# Side-chain swaps in an antibody Fv against ribonuclease VapC

The starting design was an antibody Fv modelled against the bacterial ribonuclease VapC, with all three heavy-chain CDR loops and the first and third light-chain loops resting on the target.

Target sequence: MNGHLLDTNILSELRKAARCNPGVRTWIESADPDGLFVSVLVLGEIRQGIERIKQRDARQATTLERWLQRLSTQFEDRILGVDKRVADQWGRMGLRQPVPTLNALIAATAMVHDLIVVSRDESGYRNTGARLLNPFSML

Starting design: VH: QVQLVQSGAEVKKPGSSVKVSCKASGYSSSSVNIHWVRQAPGQGLEWIGVILSVFGLIAYNQKFKGRATITADKSTSTAYMELSSLRSEDTAVYYCARPKSSVSGTIHGFEVWGQGTLVTVSS VL: QIQLTQSPSSLSASVGDRVTITCSASSSVDFFYWYQQKPGKAPKAWIYKASNLQSGVPSRFSGSGSGTDYTLTISSLQPEDFATYYCQQGYSIPYTFGGGTKVEIK

Backbone model:
Amino acid sequence: MNGHLLDTNILSELRKAARCNPGVRTWIESADPDGLFVSVLVLGEIRQGIERIKQRDARQATTLERWLQRLSTQFEDRILGVDKRVADQWGRMGLRQPVPTLNALIAATAMVHDLIVVSRDESGYRNTGARLLNPFSML
Amino acid sequence: QVQLVQSGAEVKKPGSSVKVSCKASGYSSSSVNIHWVRQAPGQGLEWIGVILSVFGLIAYNQKFKGRATITADKSTSTAYMELSSLRSEDTAVYYCARPKSSVSGTIHGFEVWGQGTLVTVSS
Amino acid sequence: QIQLTQSPSSLSASVGDRVTITCSASSSVDFFYWYQQKPGKAPKAWIYKASNLQSGVPSRFSGSGSGTDYTLTISSLQPEDFATYYCQQGYSIPYTFGGGTKVEIK
């Protein structure tokens, strides 16, 4: 499968509409929609953000809640979980340097499903062995 | 091989509306990524807007905001562009267009175009 | 919005001539394309990312430029090259096209 696993920073950028980074916008316009995937971990990361702002800005929390629901509906079967295969891949990666556990699991998900990670966070995926595309730097 | 097939030519009176359809065939995607571009007779190309339905993203050229409405029907792989309050200067060929889907992520501009829909606005 | 100024608006040339078309952007852009259009037909993607030929485009075509100034060149004009050529930027919304350059038989 020749597809892409979208990191949280890509999804957040796409919310900017006309103000979206030109590289990210142009890349997504050419992408095959059926080849775009998200990790359950990215959905969890978005949920954490919502819970952090809930008490401070209920209106923004409601906006982000609607966004999260839309992502869940639009991706359906292209939302990838952390199953035994992904956990096994994560254990086999033999990471020699500190990599945040979330990034390592996202990388393992991409490797199991033969996907390219799409993210601005190049340093967070360095040394994971996952393929990376940074559409922000295509400018 | 994606093809874009548009609805037929229309003749409209000033002040009315037109809705042009654009159906993608040869590619079964649940999402619709379509740009709209028009060309008045003997004139150049003018971008109207885009829909990226997988993200619910719609963007308009400000010139048409308030008069143009772009929508999509995922179940039929069809995009629509409706232009309201028509004037004689809206007489043009209306095209839908998109990039080809690229596995490599290479960006090639508008590679796929519909055949065009002539909209004539006359009294 | 970014305006694209194409020059010339038309030109007459003979088969075998070298033809140069320029396109100037009102501010710097990176996503830059050329299209060929023949009468009664939709535009065809011709050059992408300023200098890359689309599949099937003859090698006598070339594109160059960066920032604000872009050029399309036909090294030895052929009968099938008589058409209108448009530049287009995909950097900033709204996307914009140049006014076109009509290449005619002399």

Numbering runs sequentially along each chain. The prefixes H: and L: mark the binder's heavy and light chains, and residues without a prefix belong to the target. All structures and binding outcomes were computed, and none was measured.

The Fv sat around the target helix running from Pro22 to Ser30. On one side, H:Phe55 lay against a hydrophobic patch of Leu6, Leu14, Ile28, Leu36 and Phe75. CDR-H3 met Thr26, Trp27 and Ser30, while H:Ser31 touched Pro33 in the loop beyond. L:Phe31 covered the start of the helix, and L:Tyr95 hydrogen-bonded to Arg25 and Glu29. Each step was made on the best design so far, the incumbent, and compared with it.

## Step 1: H:L57I

The swap H:L57I in CDR-H2 left predicted affinity about the same. Leucine had only grazed Leu14, whereas isoleucine packed against it. Elsewhere, H:Ser29 reached Asp34 and H:Val54 reached Phe75. These added contacts brought no clear advantage, and the starting design remained the incumbent.

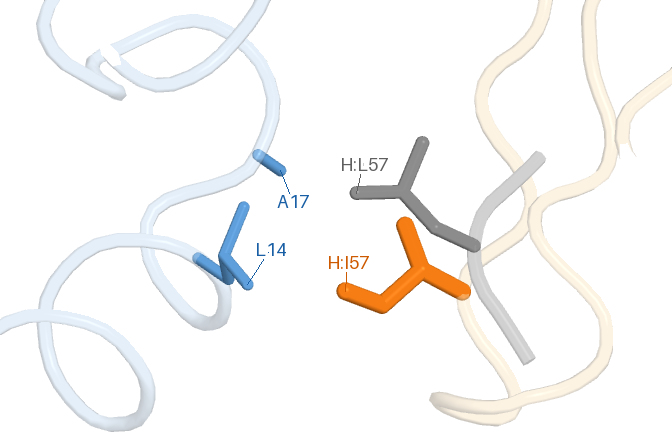
H:L57I is shown beside Leu14 and Ala17, with the old side chain in gray, the new one in orange and target residues in blue. Each close-up shows one of several predicted models, with close polar atoms joined by dashes; the text follows the consensus of the predictions, so the two can differ.

## Step 2: H:V54T

With H:V54T, also in CDR-H2, predicted affinity fell. Valine had brushed Gln74 and Arg78, and threonine made similarly faint contact with Pro33 and Gln74. The two have much the same shape, so the cost may have come from placing a hydroxyl beside a hydrophobic patch without a hydrogen-bond partner. The swap was dropped.

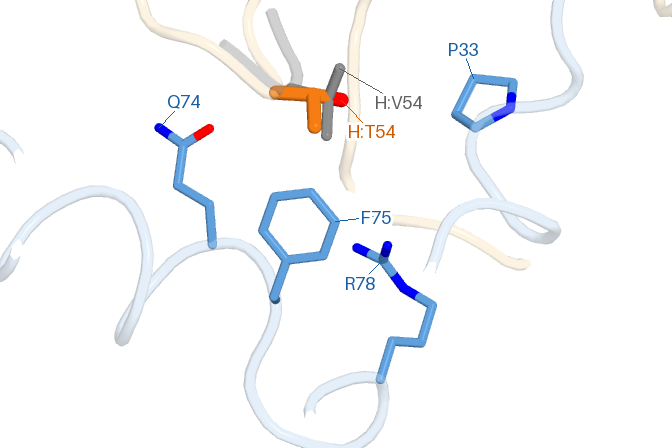
H:V54T is shown with target residues Pro33, Gln74, Phe75 and Arg78.

## Step 3: L:S92D

The CDR-L3 swap L:S92D came out level in the prediction. Like serine, aspartate only skimmed Arg25, and it formed no salt bridge despite the opposite charges. At the target's C-terminus, L:Lys49 gained a hydrogen bond to the Leu139 backbone while L:Phe31 lost its packing against that residue. Serine was retained.

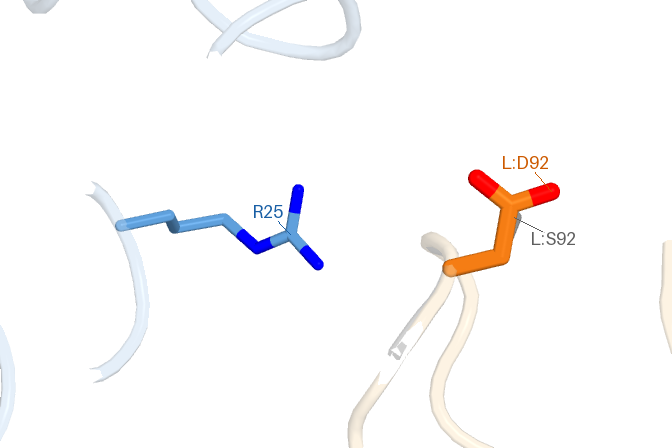
L:S92D is shown next to the target's Arg25.

## Step 4: H:S30T, H:N33R and H:H35D

Predicted affinity fell sharply when H:S30T, H:N33R and H:H35D were combined in CDR-H1. The original residues had made only light contact: H:Ser30 with Asp34, H:Asn33 with Ile28, Glu29, Ala31 and Pro33, and H:His35 with Glu29. The variant could not be placed reliably on the target. Arginine may have crowded the end of the helix, or aspartate may have repelled Glu29, but the swaps were not separated. None was kept.

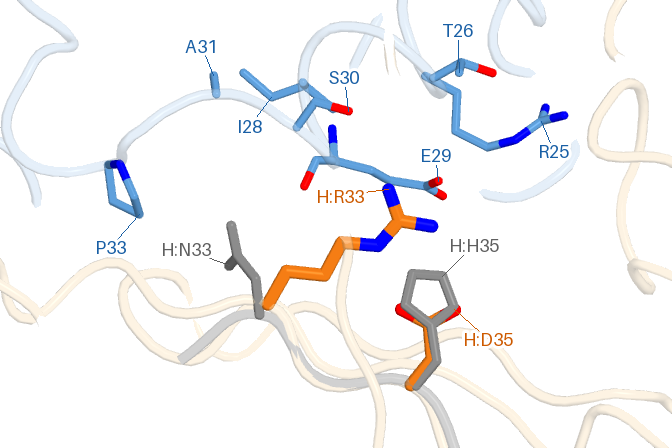
H:N33R and H:H35D are laid onto the earlier design's pose, beside Arg25, Thr26, Ile28, Glu29, Ser30, Ala31 and Pro33.

## Step 5: H:V54L

With H:V54L, predicted affinity rose. Where valine had scarcely reached Gln74 and Arg78, leucine settled against Pro33, Leu36, Gln74 and Phe75. Its extra carbon probably let it cover nonpolar surface beyond the reach of valine or threonine. Nearby, H:Ser28 gained a hydrogen bond to Asp34, and H:Ser29 packed against the same residue. This variant became the incumbent.

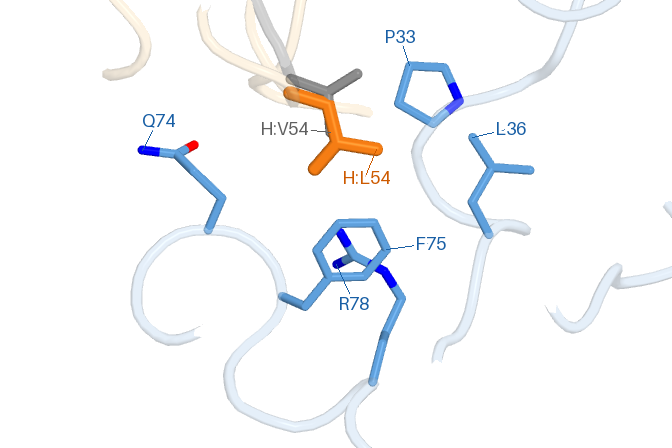
H:V54L is shown among Pro33, Leu36, Gln74, Phe75 and Arg78 of the target.

## Step 6: H:F55Y

The predicted effect of H:F55Y in CDR-H2 was strongly negative. In the incumbent, phenylalanine nestled among Leu6, Leu11, Leu14, Ile28, Leu36 and Phe75. The tyrosine variant yielded no trustworthy model of the complex. This wholly nonpolar pocket probably offered the added hydroxyl neither room nor a partner to replace water, and phenylalanine stayed.

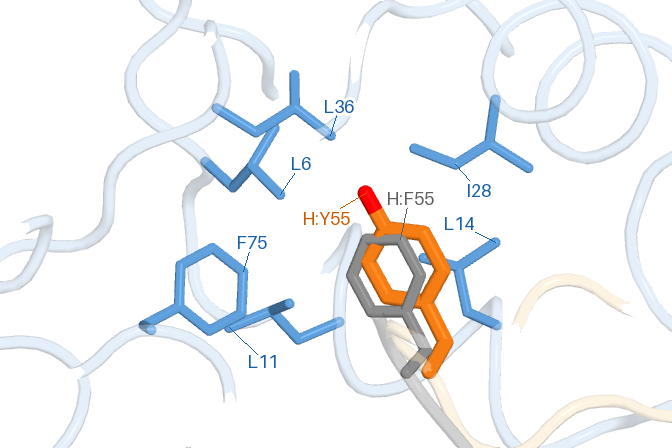
H:F55Y is shown with Leu6, Leu11, Leu14, Ile28, Leu36 and Phe75.

## Step 7: H:S28T, H:G56D and H:L57V

Together, H:S28T in CDR-H1 and H:G56D and H:L57V in CDR-H2 made little difference to predicted affinity. Threonine preserved the hydrogen bond to Asp34, and valine preserved the packing against Leu14. Aspartate formed a salt bridge with Arg70, which glycine had hardly touched. Meanwhile, L:Asp30 gained contact with Met138 and L:Lys49 lost its packing against Leu139. Surface salt bridges often repay little more than the cost of displacing water, which may have applied here. The incumbent was unchanged.

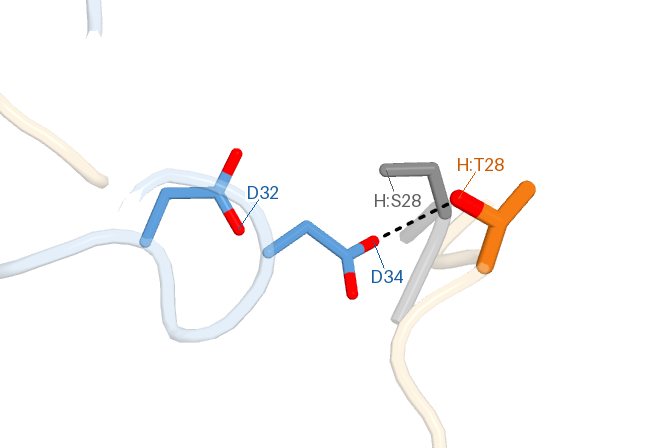
H:S28T is shown near the target's Asp32 and Asp34.

## Step 8: H:L54I

The H:L54I variant came out behind in the prediction. Isoleucine held on to Phe75 but gave up leucine's packing against Pro33, Leu36 and Gln74. Packing of H:Ser29 against Asp34 and of L:Lys49 against Leu139 was also lost. Since the two side chains are isomers, shape was the likely cause: isoleucine branches next to the backbone, as valine and threonine do. Leucine was kept.

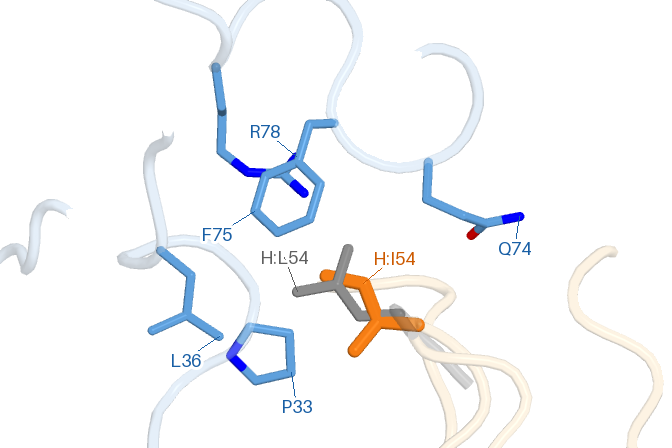
H:L54I is shown against Pro33, Leu36, Gln74, Phe75 and Arg78.

## Step 9: H:I107P

Predicted affinity was higher with H:I107P in CDR-H3. Proline rested against Thr26 just as isoleucine had, and L:Lys49 lost its packing against Leu139, so the contacts did not explain the gain. Proline restricts the backbone and may have steadied the loop in this setting. The new incumbent carried H:V54L and H:I107P.

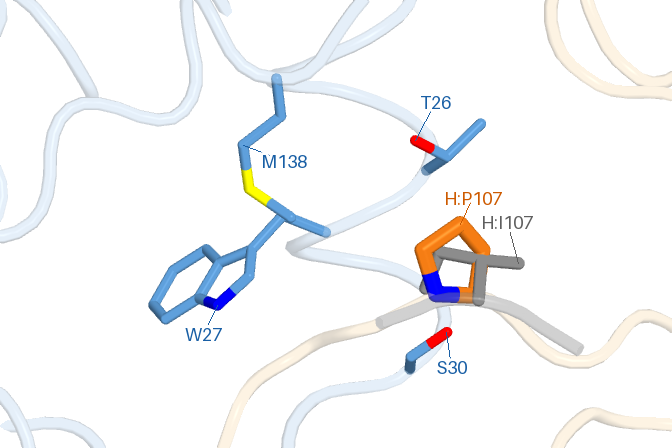
H:I107P is shown with target residues Thr26, Trp27, Ser30 and Met138.

## Step 10: H:H35R

The CDR-H1 swap H:H35R came out far behind in the prediction. Histidine had packed against Glu29. Arginine kept that contact and added a salt bridge and a hydrogen bond to the Glu29 backbone, which H:Asn33 also bonded. The loss ran counter to these apparently favorable contacts. One possibility is that a long, charged side chain was costly to bury at the base of the loop. Histidine remained.

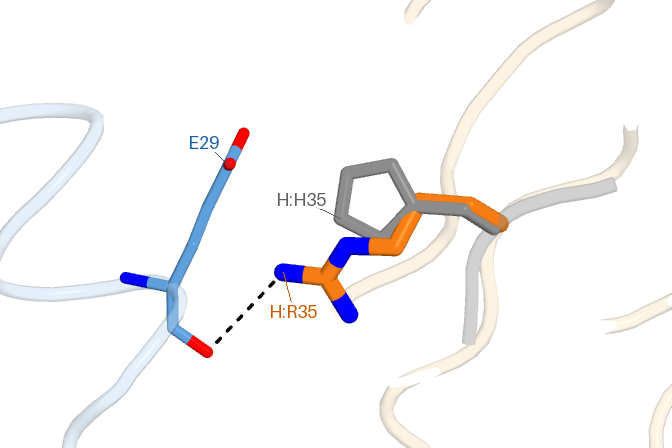
H:H35R is shown beside the target's Glu29.

## Step 11: H:L57I, H:P107I and L:D30S

The combined predicted effect of H:L57I, H:P107I and the CDR-L1 swap L:D30S was neutral. Each new residue kept its predecessor's partner: H:Ile57 lay against Leu14, H:Ile107 lay against Thr26, and L:Ser30 grazed Leu139. Removing the proline carried no evident net cost in this company, suggesting that it was not essential. The incumbent stood, proline included.

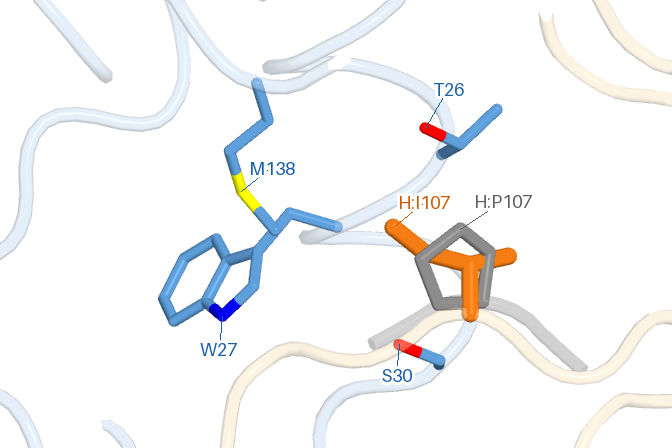
H:P107I is shown alongside Thr26, Trp27, Ser30 and Met138.

## Step 12: H:G56D, H:P107I and H:H108L

The combination of H:G56D, H:P107I and H:H108L came out ahead in the prediction. H:Ile107 spread across Thr26, Trp27 and Ser30, where proline had packed only against Thr26. H:Asp56 traded glycine's faint contact with Arg70 for one with Gln74, without the salt bridge of step 7. Neither histidine nor leucine at H:108 in CDR-H3 touched the target consistently.

Elsewhere, H:Asn33 gained hydrogen bonds to the backbone of Ile28, Glu29 and Ala31. H:Phe55 lost its packing against Leu6 and Leu11, as did H:Ser101 against Asp32. The loops may have resettled around the end of the helix, but no single swap could be credited. All three were carried forward.

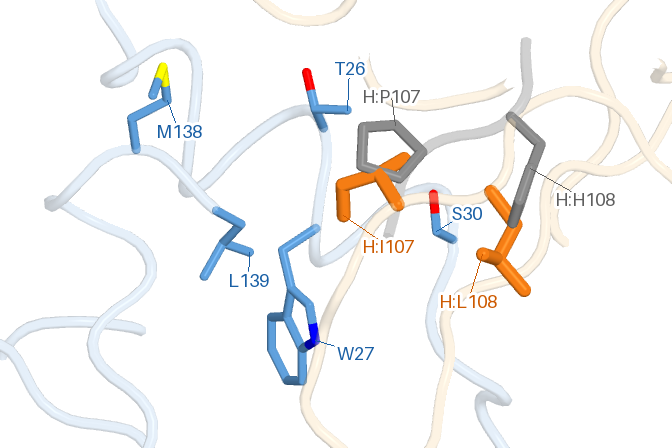
H:P107I and H:H108L are shown with Thr26, Trp27, Ser30, Met138 and Leu139.

## Step 13: L:Y95K

Predicted affinity was lower after L:Y95K in CDR-L3. Tyrosine had hydrogen-bonded to both Arg25 and Glu29 and packed against the latter, while lysine made only a salt bridge with Glu29. A hydroxyl can both donate and accept hydrogen bonds, which probably suited this oppositely charged pair better than a positive charge did. Tyrosine was retained.

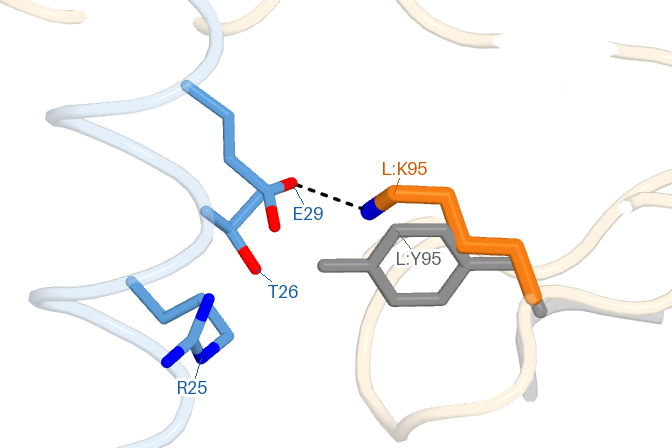
L:Y95K is shown near Arg25, Thr26 and Glu29 of the target.

## Step 14: H:N33D, H:S101G and L:K49V

With H:N33D, H:S101G and L:K49V together, predicted affinity fell steeply. In the incumbent, H:Asn33 had bonded to the backbone at the end of the helix, H:Ser101 in CDR-H3 had shared a backbone hydrogen bond with Ser30, and L:Lys49 in CDR-L2 had brushed Leu139. The variant's position on the target was too uncertain to assign contacts. Aspartate lacks asparagine's ability to donate hydrogen bonds to backbone carbonyls, and glycine may have loosened CDR-H3, but neither explanation was tested alone. The swaps were discarded.

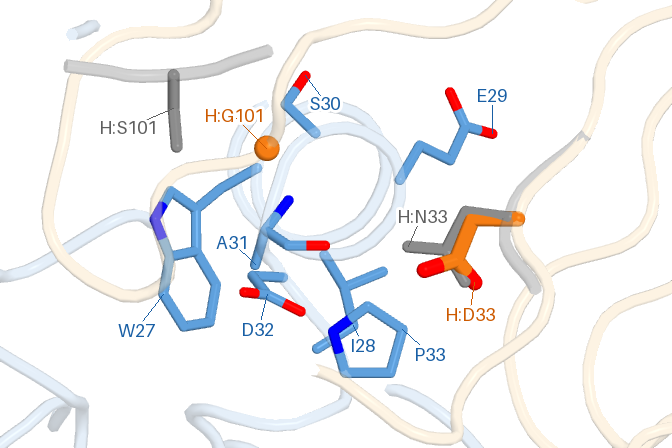
H:N33D and H:S101G are overlaid on the earlier design's pose, with the target stretch from Trp27 to Pro33.

## The resulting design

The best design overall came from step 12, and its predicted affinity was far higher than that of the start. It differed by H:V54L, H:G56D and H:H108L, with H:107 back at its original isoleucine. Its interface was modelled with confidence.

Final design: VH: QVQLVQSGAEVKKPGSSVKVSCKASGYSSSSVNIHWVRQAPGQGLEWIGVILSLFDLIAYNQKFKGRATITADKSTSTAYMELSSLRSEDTAVYYCARPKSSVSGTILGFEVWGQGTLVTVSS VL: QIQLTQSPSSLSASVGDRVTITCSASSSVDFFYWYQQKPGKAPKAWIYKASNLQSGVPSRFSGSGSGTDYTLTISSLQPEDFATYYCQQGYSIPYTFGGGTKVEIK

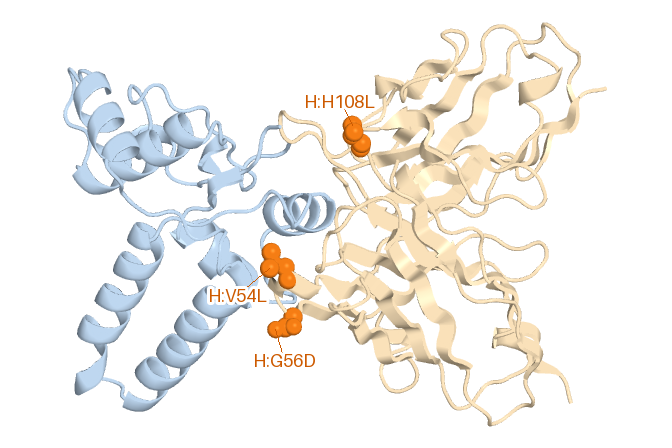
The whole final complex is shown with the target in pale blue, the binder in pale orange and side chains that differ from the start as orange spheres.

## What the predictions favored on VapC

The predictions favored closely fitted nonpolar side chains on the patch around Leu36 and Phe75: phenylalanine at H:55 and leucine at H:54. Along the helix they favored neutral polar partners, with L:Tyr95 bridging Arg25 and Glu29 and H:His35 lying against Glu29. H:Asn33 bonded to the backbone at the helix end, although it was never varied alone. Either isoleucine or proline could serve at H:107 against Thr26, and H:Asp56 and H:Leu108 were supported only as part of a combination. H:57 tolerated the aliphatic residues tried, and L:92 accepted serine or aspartate.

The changes to avoid, by these predictions, were a hydroxyl at H:54 or H:55, branching next to the backbone at H:54, and lysine at L:95. Every variant with a charged residue at H:33 or H:35 also came out far behind. No variant whose swap formed a new salt bridge came out ahead, whereas extending nonpolar packing at H:54 raised predicted affinity.